# Mutations in a minibinder against a Streptomyces gardneri M24 family metallopeptidase

The target is an M24 family metallopeptidase from Streptomyces gardneri.

Target sequence: MGAPDRMDERLRTLSLVEAQRRAEALFAQADEENPADRIIGDDDIAFAGFGPVFDAYEVDFSRTFVLGDDPAKRRLRGDLAAVFAAGRHAFRADPDITGRQLYAEVERRASDAGWALGGRHAGHLVGVDPHETCDGAVAESYITPDNERPLRRVDRAGWRCRWILEIRLTDEKRGFGGLYEQLIDLT

Starting binder sequence: MKFKLWVGLFNKDDGKIYEFFYDEDNGEPELTIDPSSSSPSPKSEKKEKKLLKLFLFLYKKFKKL

Structure prediction before any mutation:
Amino acid sequence: MGAPDRMDERLRTLSLVEAQRRAEALFAQADEENPADRIIGDDDIAFAGFGPVFDAYEVDFSRTFVLGDDPAKRRLRGDLAAVFAAGRHAFRADPDITGRQLYAEVERRASDAGWALGGRHAGHLVGVDPHETCDGAVAESYITPDNERPLRRVDRAGWRCRWILEIRLTDEKRGFGGLYEQLIDLT
Amino acid sequence: MKFKLWVGLFNKDDGKIYEFFYDEDNGEPELTIDPSSSSPSPKSEKKEKKLLKLFLFLYKKFKKL
């Protein structure tokens, strides 16, 4: 299979944009109808995710819903978005940012807000199943302290690497957490 | 367009994630609940029912799009 050309990359970007738009529309409708209070009700915290697949490309999108009025859980939901935004800013501000560097930034922001950064990574390469290990490239496919490669690189097949940023925050003392996940950037 | 859809929560009592998961590659929607290995407790069953309702709400919304 030949390396992608400029048109191939453009078509992939359009597919990822459409997948992202579909996820955003679904969650905007869910927010507007506010089903969490009506359906779940208790003082709890839940997450939902949507992974549209165009051709071979899956885009993961997750949001957290707070049930009831626990102030710590509400703060965690807001801080999920804030830490994600900080990670996106760091990614955009440094074209050579590595997985290690981006992980350190979002971990620092989570800690500054009073949360633990959950999980072993803060995101993954588009097309990588987070539940399966890739042969020989596991660290390089994730946003982790072990990934010293620039995220804006070309993979072995010649494709530009595209990334899901995945923020998990936990309150270790009370044992609750949330998830905020989507494409970090398409440029 | 194919899609996956999931809804879950962090259960502090047993440290597990309770999740409904749908993957269109499996054909008809399949709901996977991963409760503890024993019979569900009343608290666990209530949370599972709530998650299922939220899942069905989102699933119906997406199918209309």

All structures and effects described here are computational predictions, and none has been confirmed by experiment.

## V7L+L9A

V7L+L9A, in the binder's first strand, is predicted to diminish binding relative to the starting design, which remains the reference. Binder V7 only grazes target F47 and A48, whereas leucine rests against A48. Position 9 keeps its contact with target A46. Elsewhere, binder I17 leaves target F47, and binder K50 loses its hydrogen bond to the target I40 backbone. The two mutations' contributions cannot be separated.

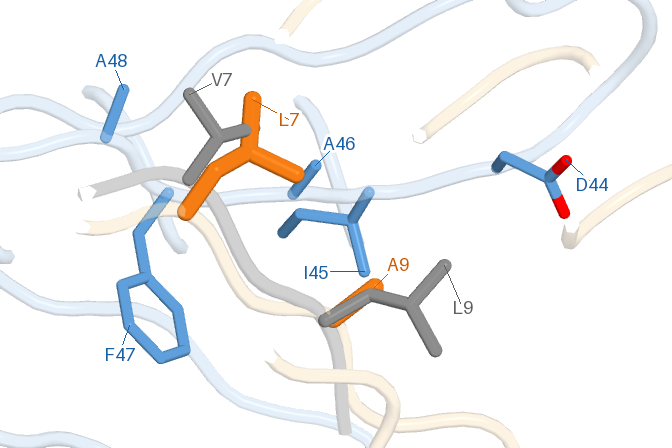
V7L+L9A beside target A46, F47 and A48, with old side chains in gray, new ones in orange and target residues in blue. The close-ups each come from a single predicted structure, whose polar contacts are dashed; a bond that most other predictions lack is treated as absent in the text.

## E19G+K47T

This pair is predicted to be harmless but brings no gain, so the reference stands. E19, in the binder's second strand, gives up a marginal contact with target F47, and K47, in its helix, loses a salt bridge to target D44. Neither interaction appears essential.

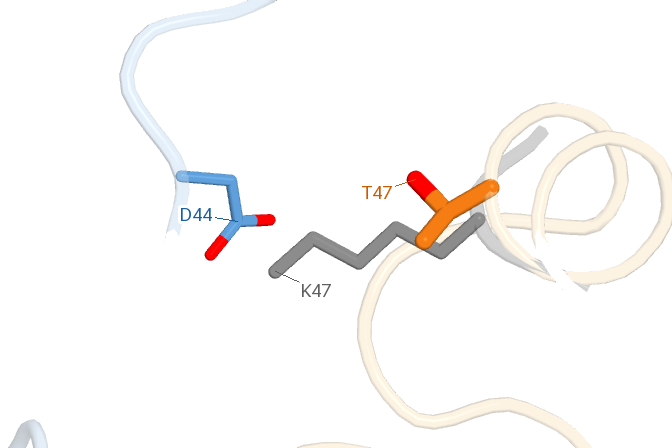
K47T with target D44.

## K2H

K2H, in the binder's N-terminal loop, leaves predicted binding about the same and is not kept. Histidine adds contact with target V53 and retains the backbone hydrogen bond to it, a bond that needs no particular side chain.

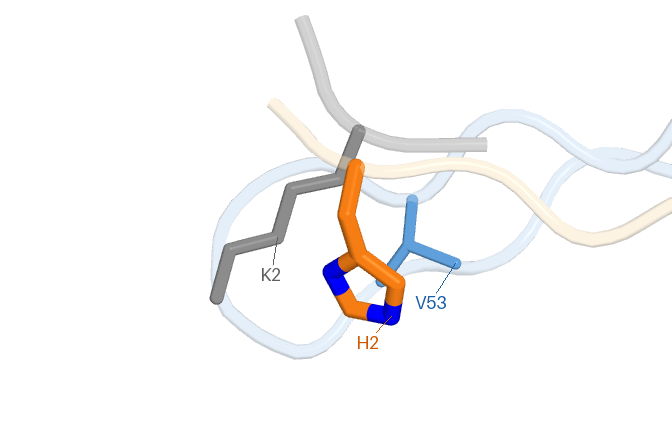
K2H with target V53.

## V7R

With V7R, the design is far less likely to bind, by the model, and is dropped. Valine lies at the edge of contact with target F47 and A48, while the arginine variant cannot be placed reliably. A long, charged side chain probably fits poorly in this nonpolar spot.

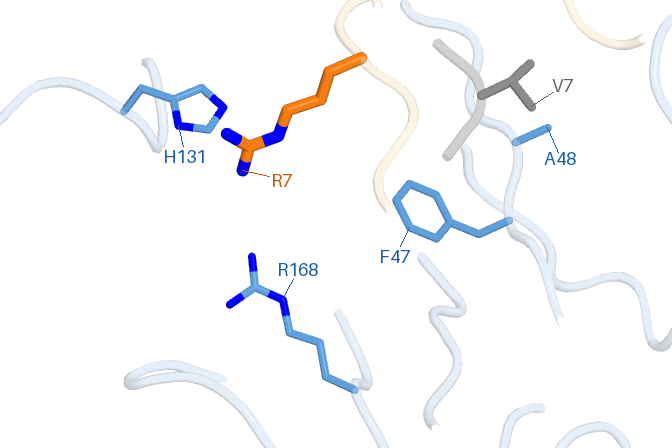
V7R laid onto the reference pose, with target F47, A48, H131 and R168.

## M1Q+F10K

The predicted effect of M1Q+F10K is neutral, and the reference is unchanged. At the binder's N-terminus, methionine lies against target R22, P52 and F54, whereas glutamine only brushes R22 and F54. In the first strand, position 10 trades target F47 and G177 for T170, G175 and F176. The new contacts may offset the lost ones.

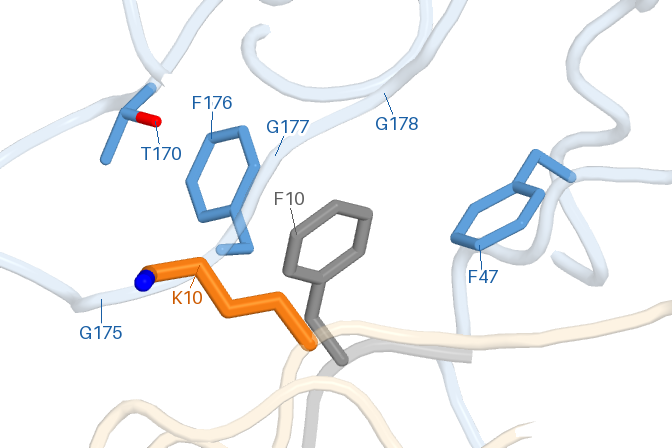
F10K with target F47, T170, G175, F176 and G177.

## L5S+F57Y

L5S+F57Y is predicted to destabilize the complex and is discarded. In the reference, binder strand residue L5 touches target F50, and binder helix residue F57 meets target A30, E33 and P35. The variant's pose is too uncertain to assign new contacts. Both mutations bring a hydroxyl group to largely nonpolar contacts, and either could be responsible.

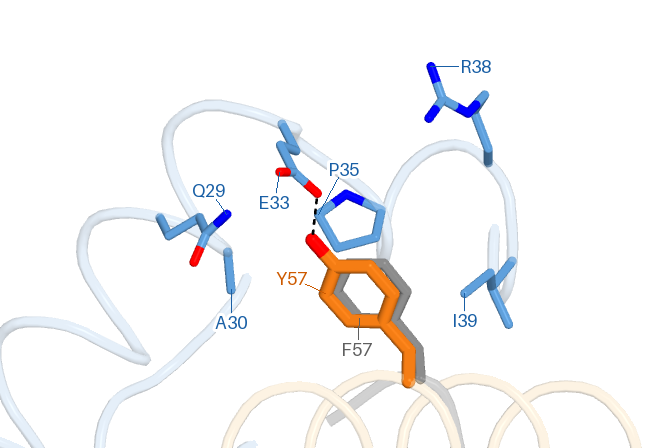
F57Y with target A30, E33, P35 and I39.

## L9I+K47N

By the model, L9I+K47N is about as likely to bind as the reference, which stays. Binder position 9 shifts from target A46 to D44, and position 47 again loses its salt bridge. Binder K50 pairs with target D44 instead, so a neighboring lysine may cover for the missing charge.

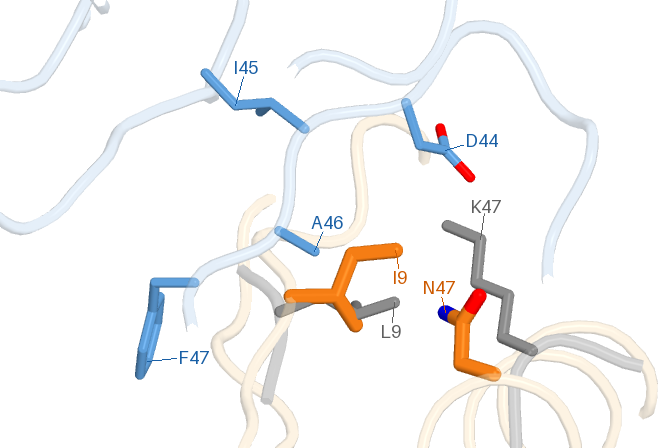
L9I+K47N with target D44, I45, A46 and F47.

## L9F

L9F has little predicted effect and is not carried forward. Phenylalanine contacts target A46 just as leucine does, suggesting that this strand position accepts larger hydrophobic groups without profiting from them.

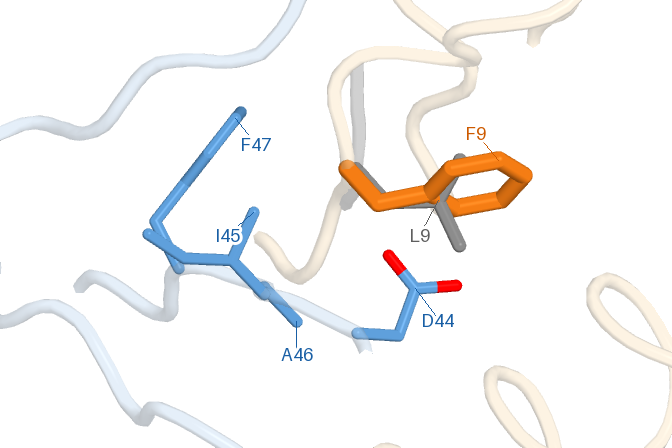
L9F with target D44, I45, A46 and F47.

## L54Y

L54Y, in the binder's helix, is predicted to boost binding, and the variant becomes the reference. Leucine touches target P35 and I40, while tyrosine spans A36, I39 and I40. The broad aromatic ring probably covers this nonpolar helical patch more fully. Nearby, binder F57 moves from target P35 to N34.

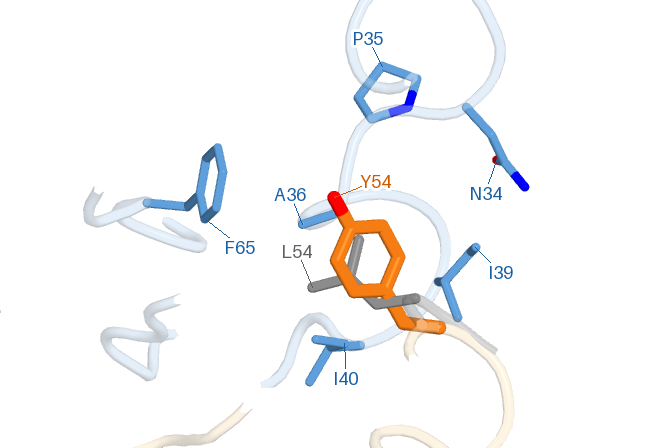
L54Y with target P35, A36, I39 and I40.

## F10W+F62V

Added to L54Y, F10W+F62V is predicted to stabilize the complex and joins the reference. Before this round, binder F10 forms a backbone hydrogen bond with target I45 and lies against I45, F47, F176 and G177. Tryptophan keeps all of these and reaches target G178, plausibly because glycines leave room for a larger ring.

In the binder's helix, V62 retains phenylalanine's contacts with target L26 and F50, and binder L65 now meets F50 too. The gain belongs to the pair, since neither mutation is tested alone.

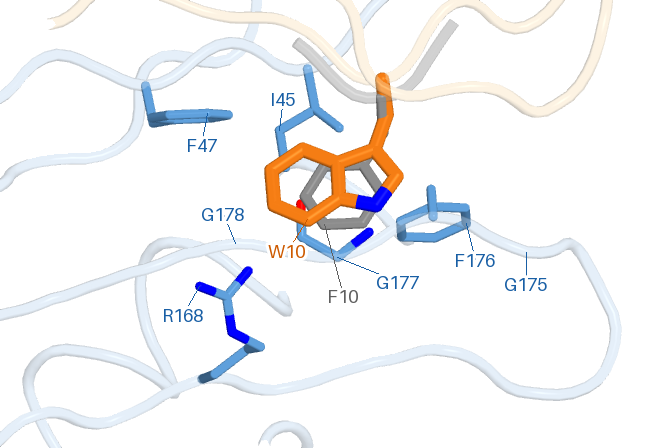
F10W with target I45, F47, F176, G177 and G178.

## I17V+L58M

I17V+L58M is predicted to be helpful, and both mutations enter the reference. Position 17, in the binder's second strand, stays against target F47. In the helix, L58 only skims target L26, A30 and A48, whereas methionine settles onto L26, perhaps helped by its flexible, unbranched chain.

The interface also adjusts more widely. Binder V7 and L9 gain contacts with target A48 and I40, respectively, while binder L5 leaves target F50 and binder F57 leaves target A30 and E33. Neither mutation can be credited alone.

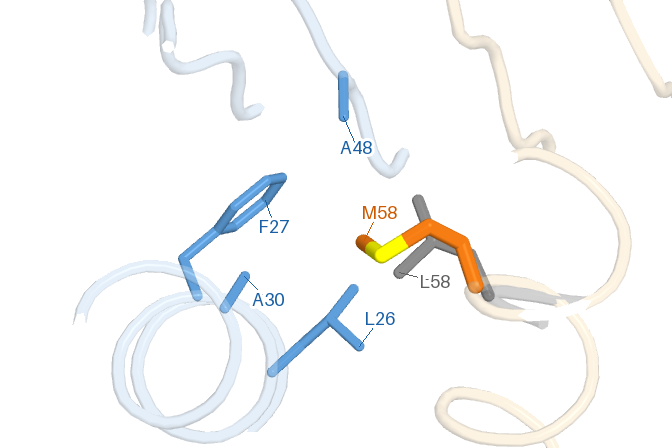
L58M with target L26, F27, A30 and A48.

## K43I+K53E

The helix mutations K43I+K53E are predicted to be harmful and are not retained. Binder position 43 makes no lasting target contact in either form, and E53 engages target I39 more than lysine does, so direct contacts do not explain the result. Binder K47 and K50 do lose interactions with target D42 and I40, respectively. A less positive helix may be a poorer partner for the target's acidic D42–D44 loop.

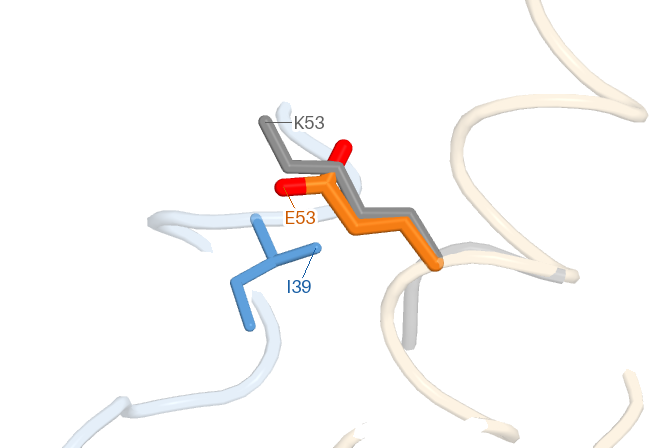
K53E with target I39.

## K4T+V7A

K4T+V7A, in the first strand, makes the design less likely to bind, by the model, and the reference holds. Threonine keeps the backbone hydrogen bond to target G51 but replaces lysine's salt bridge to target E58 with a hydrogen bond. Alanine scarcely reaches target A48, against which valine now sits. Lost charge pairing, looser packing or both could account for the decline.

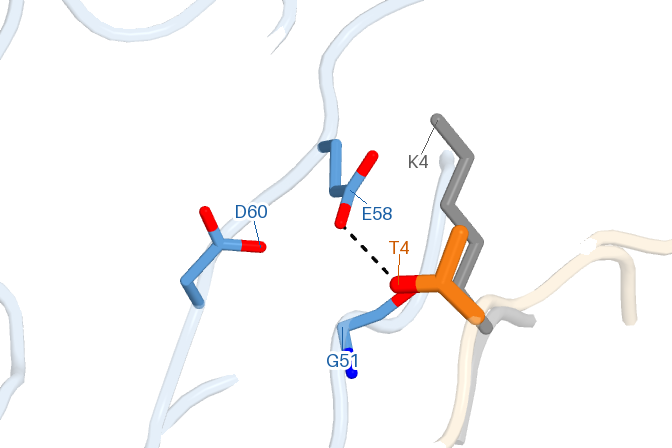
K4T with target G51, E58 and D60.

## K12G

K12G, in the loop after the binder's first strand, is predicted to diminish binding and is set aside. Its backbone still forms a hydrogen bond with target D44, but the contact with target D43 disappears. Glycine removes a positive charge beside acidic residues and may also make the loop too flexible.

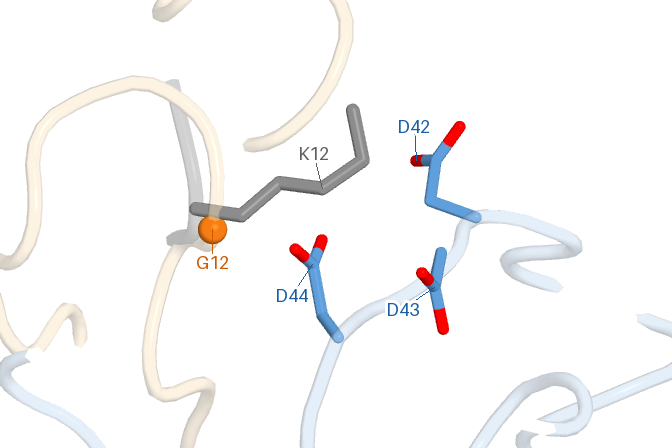
K12G with target D42, D43 and D44.

## K2L+Y54K

K2L+Y54K is predicted to destabilize the complex severely and is rejected. Binder position 2 keeps its backbone hydrogen bond to target V53. Binder Y54 covers target P35, A36, I39, I40 and A48, of which lysine retains only A36 and I40, while adding target F65 and a salt bridge to D37. Binder W10 and K12 also lose interactions. Given the tolerance of K2H, loss of the ring is the likelier cause, although this round does not isolate it.

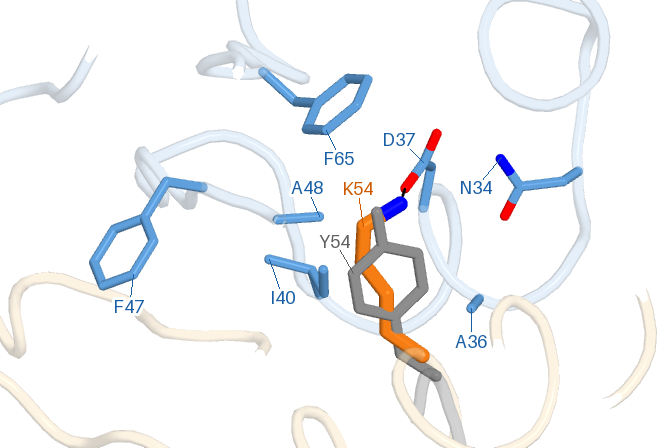
Y54K with target A36, D37, I40, A48 and F65.

## F10W+I17V+L54Y+L58M+F62V

The best design carries F10W+I17V+L54Y+L58M+F62V. By the model, it is far more likely to bind than the starting design, and its interface is predicted with confidence.

Final binder sequence: MKFKLWVGLWNKDDGKVYEFFYDEDNGEPELTIDPSSSSPSPKSEKKEKKLLKYFLFMYKKVKKL

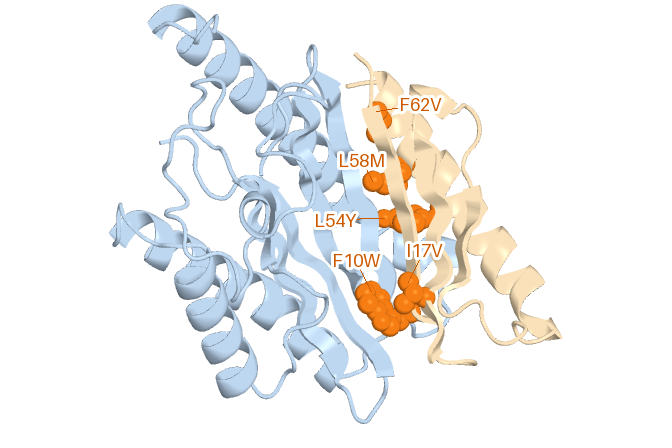
The whole final complex, with the target in pale blue, the binder in pale orange and side chains that differ from the start as orange spheres.

## What the predictions favor

The predictions favor a binder strand paired with the target's I45–V53 strand through backbone hydrogen bonds at binder positions 2, 4, 6, 8 and 10. Along it, the best design has lysine at 4 facing target E58, valine at 7 against target A48, and tryptophan at 10 over target F47 and F176–G178. Binder W6 also makes broad contact but is never varied.

On the binder's helix, the clearest preference is for tyrosine at 54, over target A36, I39 and I40. Nonpolar residues at 58 and 62 cover target L26 and F50, although their support comes from paired mutations. Lysine at 12 suits the target's acidic loop, while binder positions 2, 9 and 47 tolerate some substitution.

The predictions disfavor arginine at 7 and glycine at 12. Paired mutations also caution against resizing V7, shortening K4, adding polar groups at 5 and 57, making the helix less positive, and trading the ring at 54 for a charge, even one that forms a salt bridge.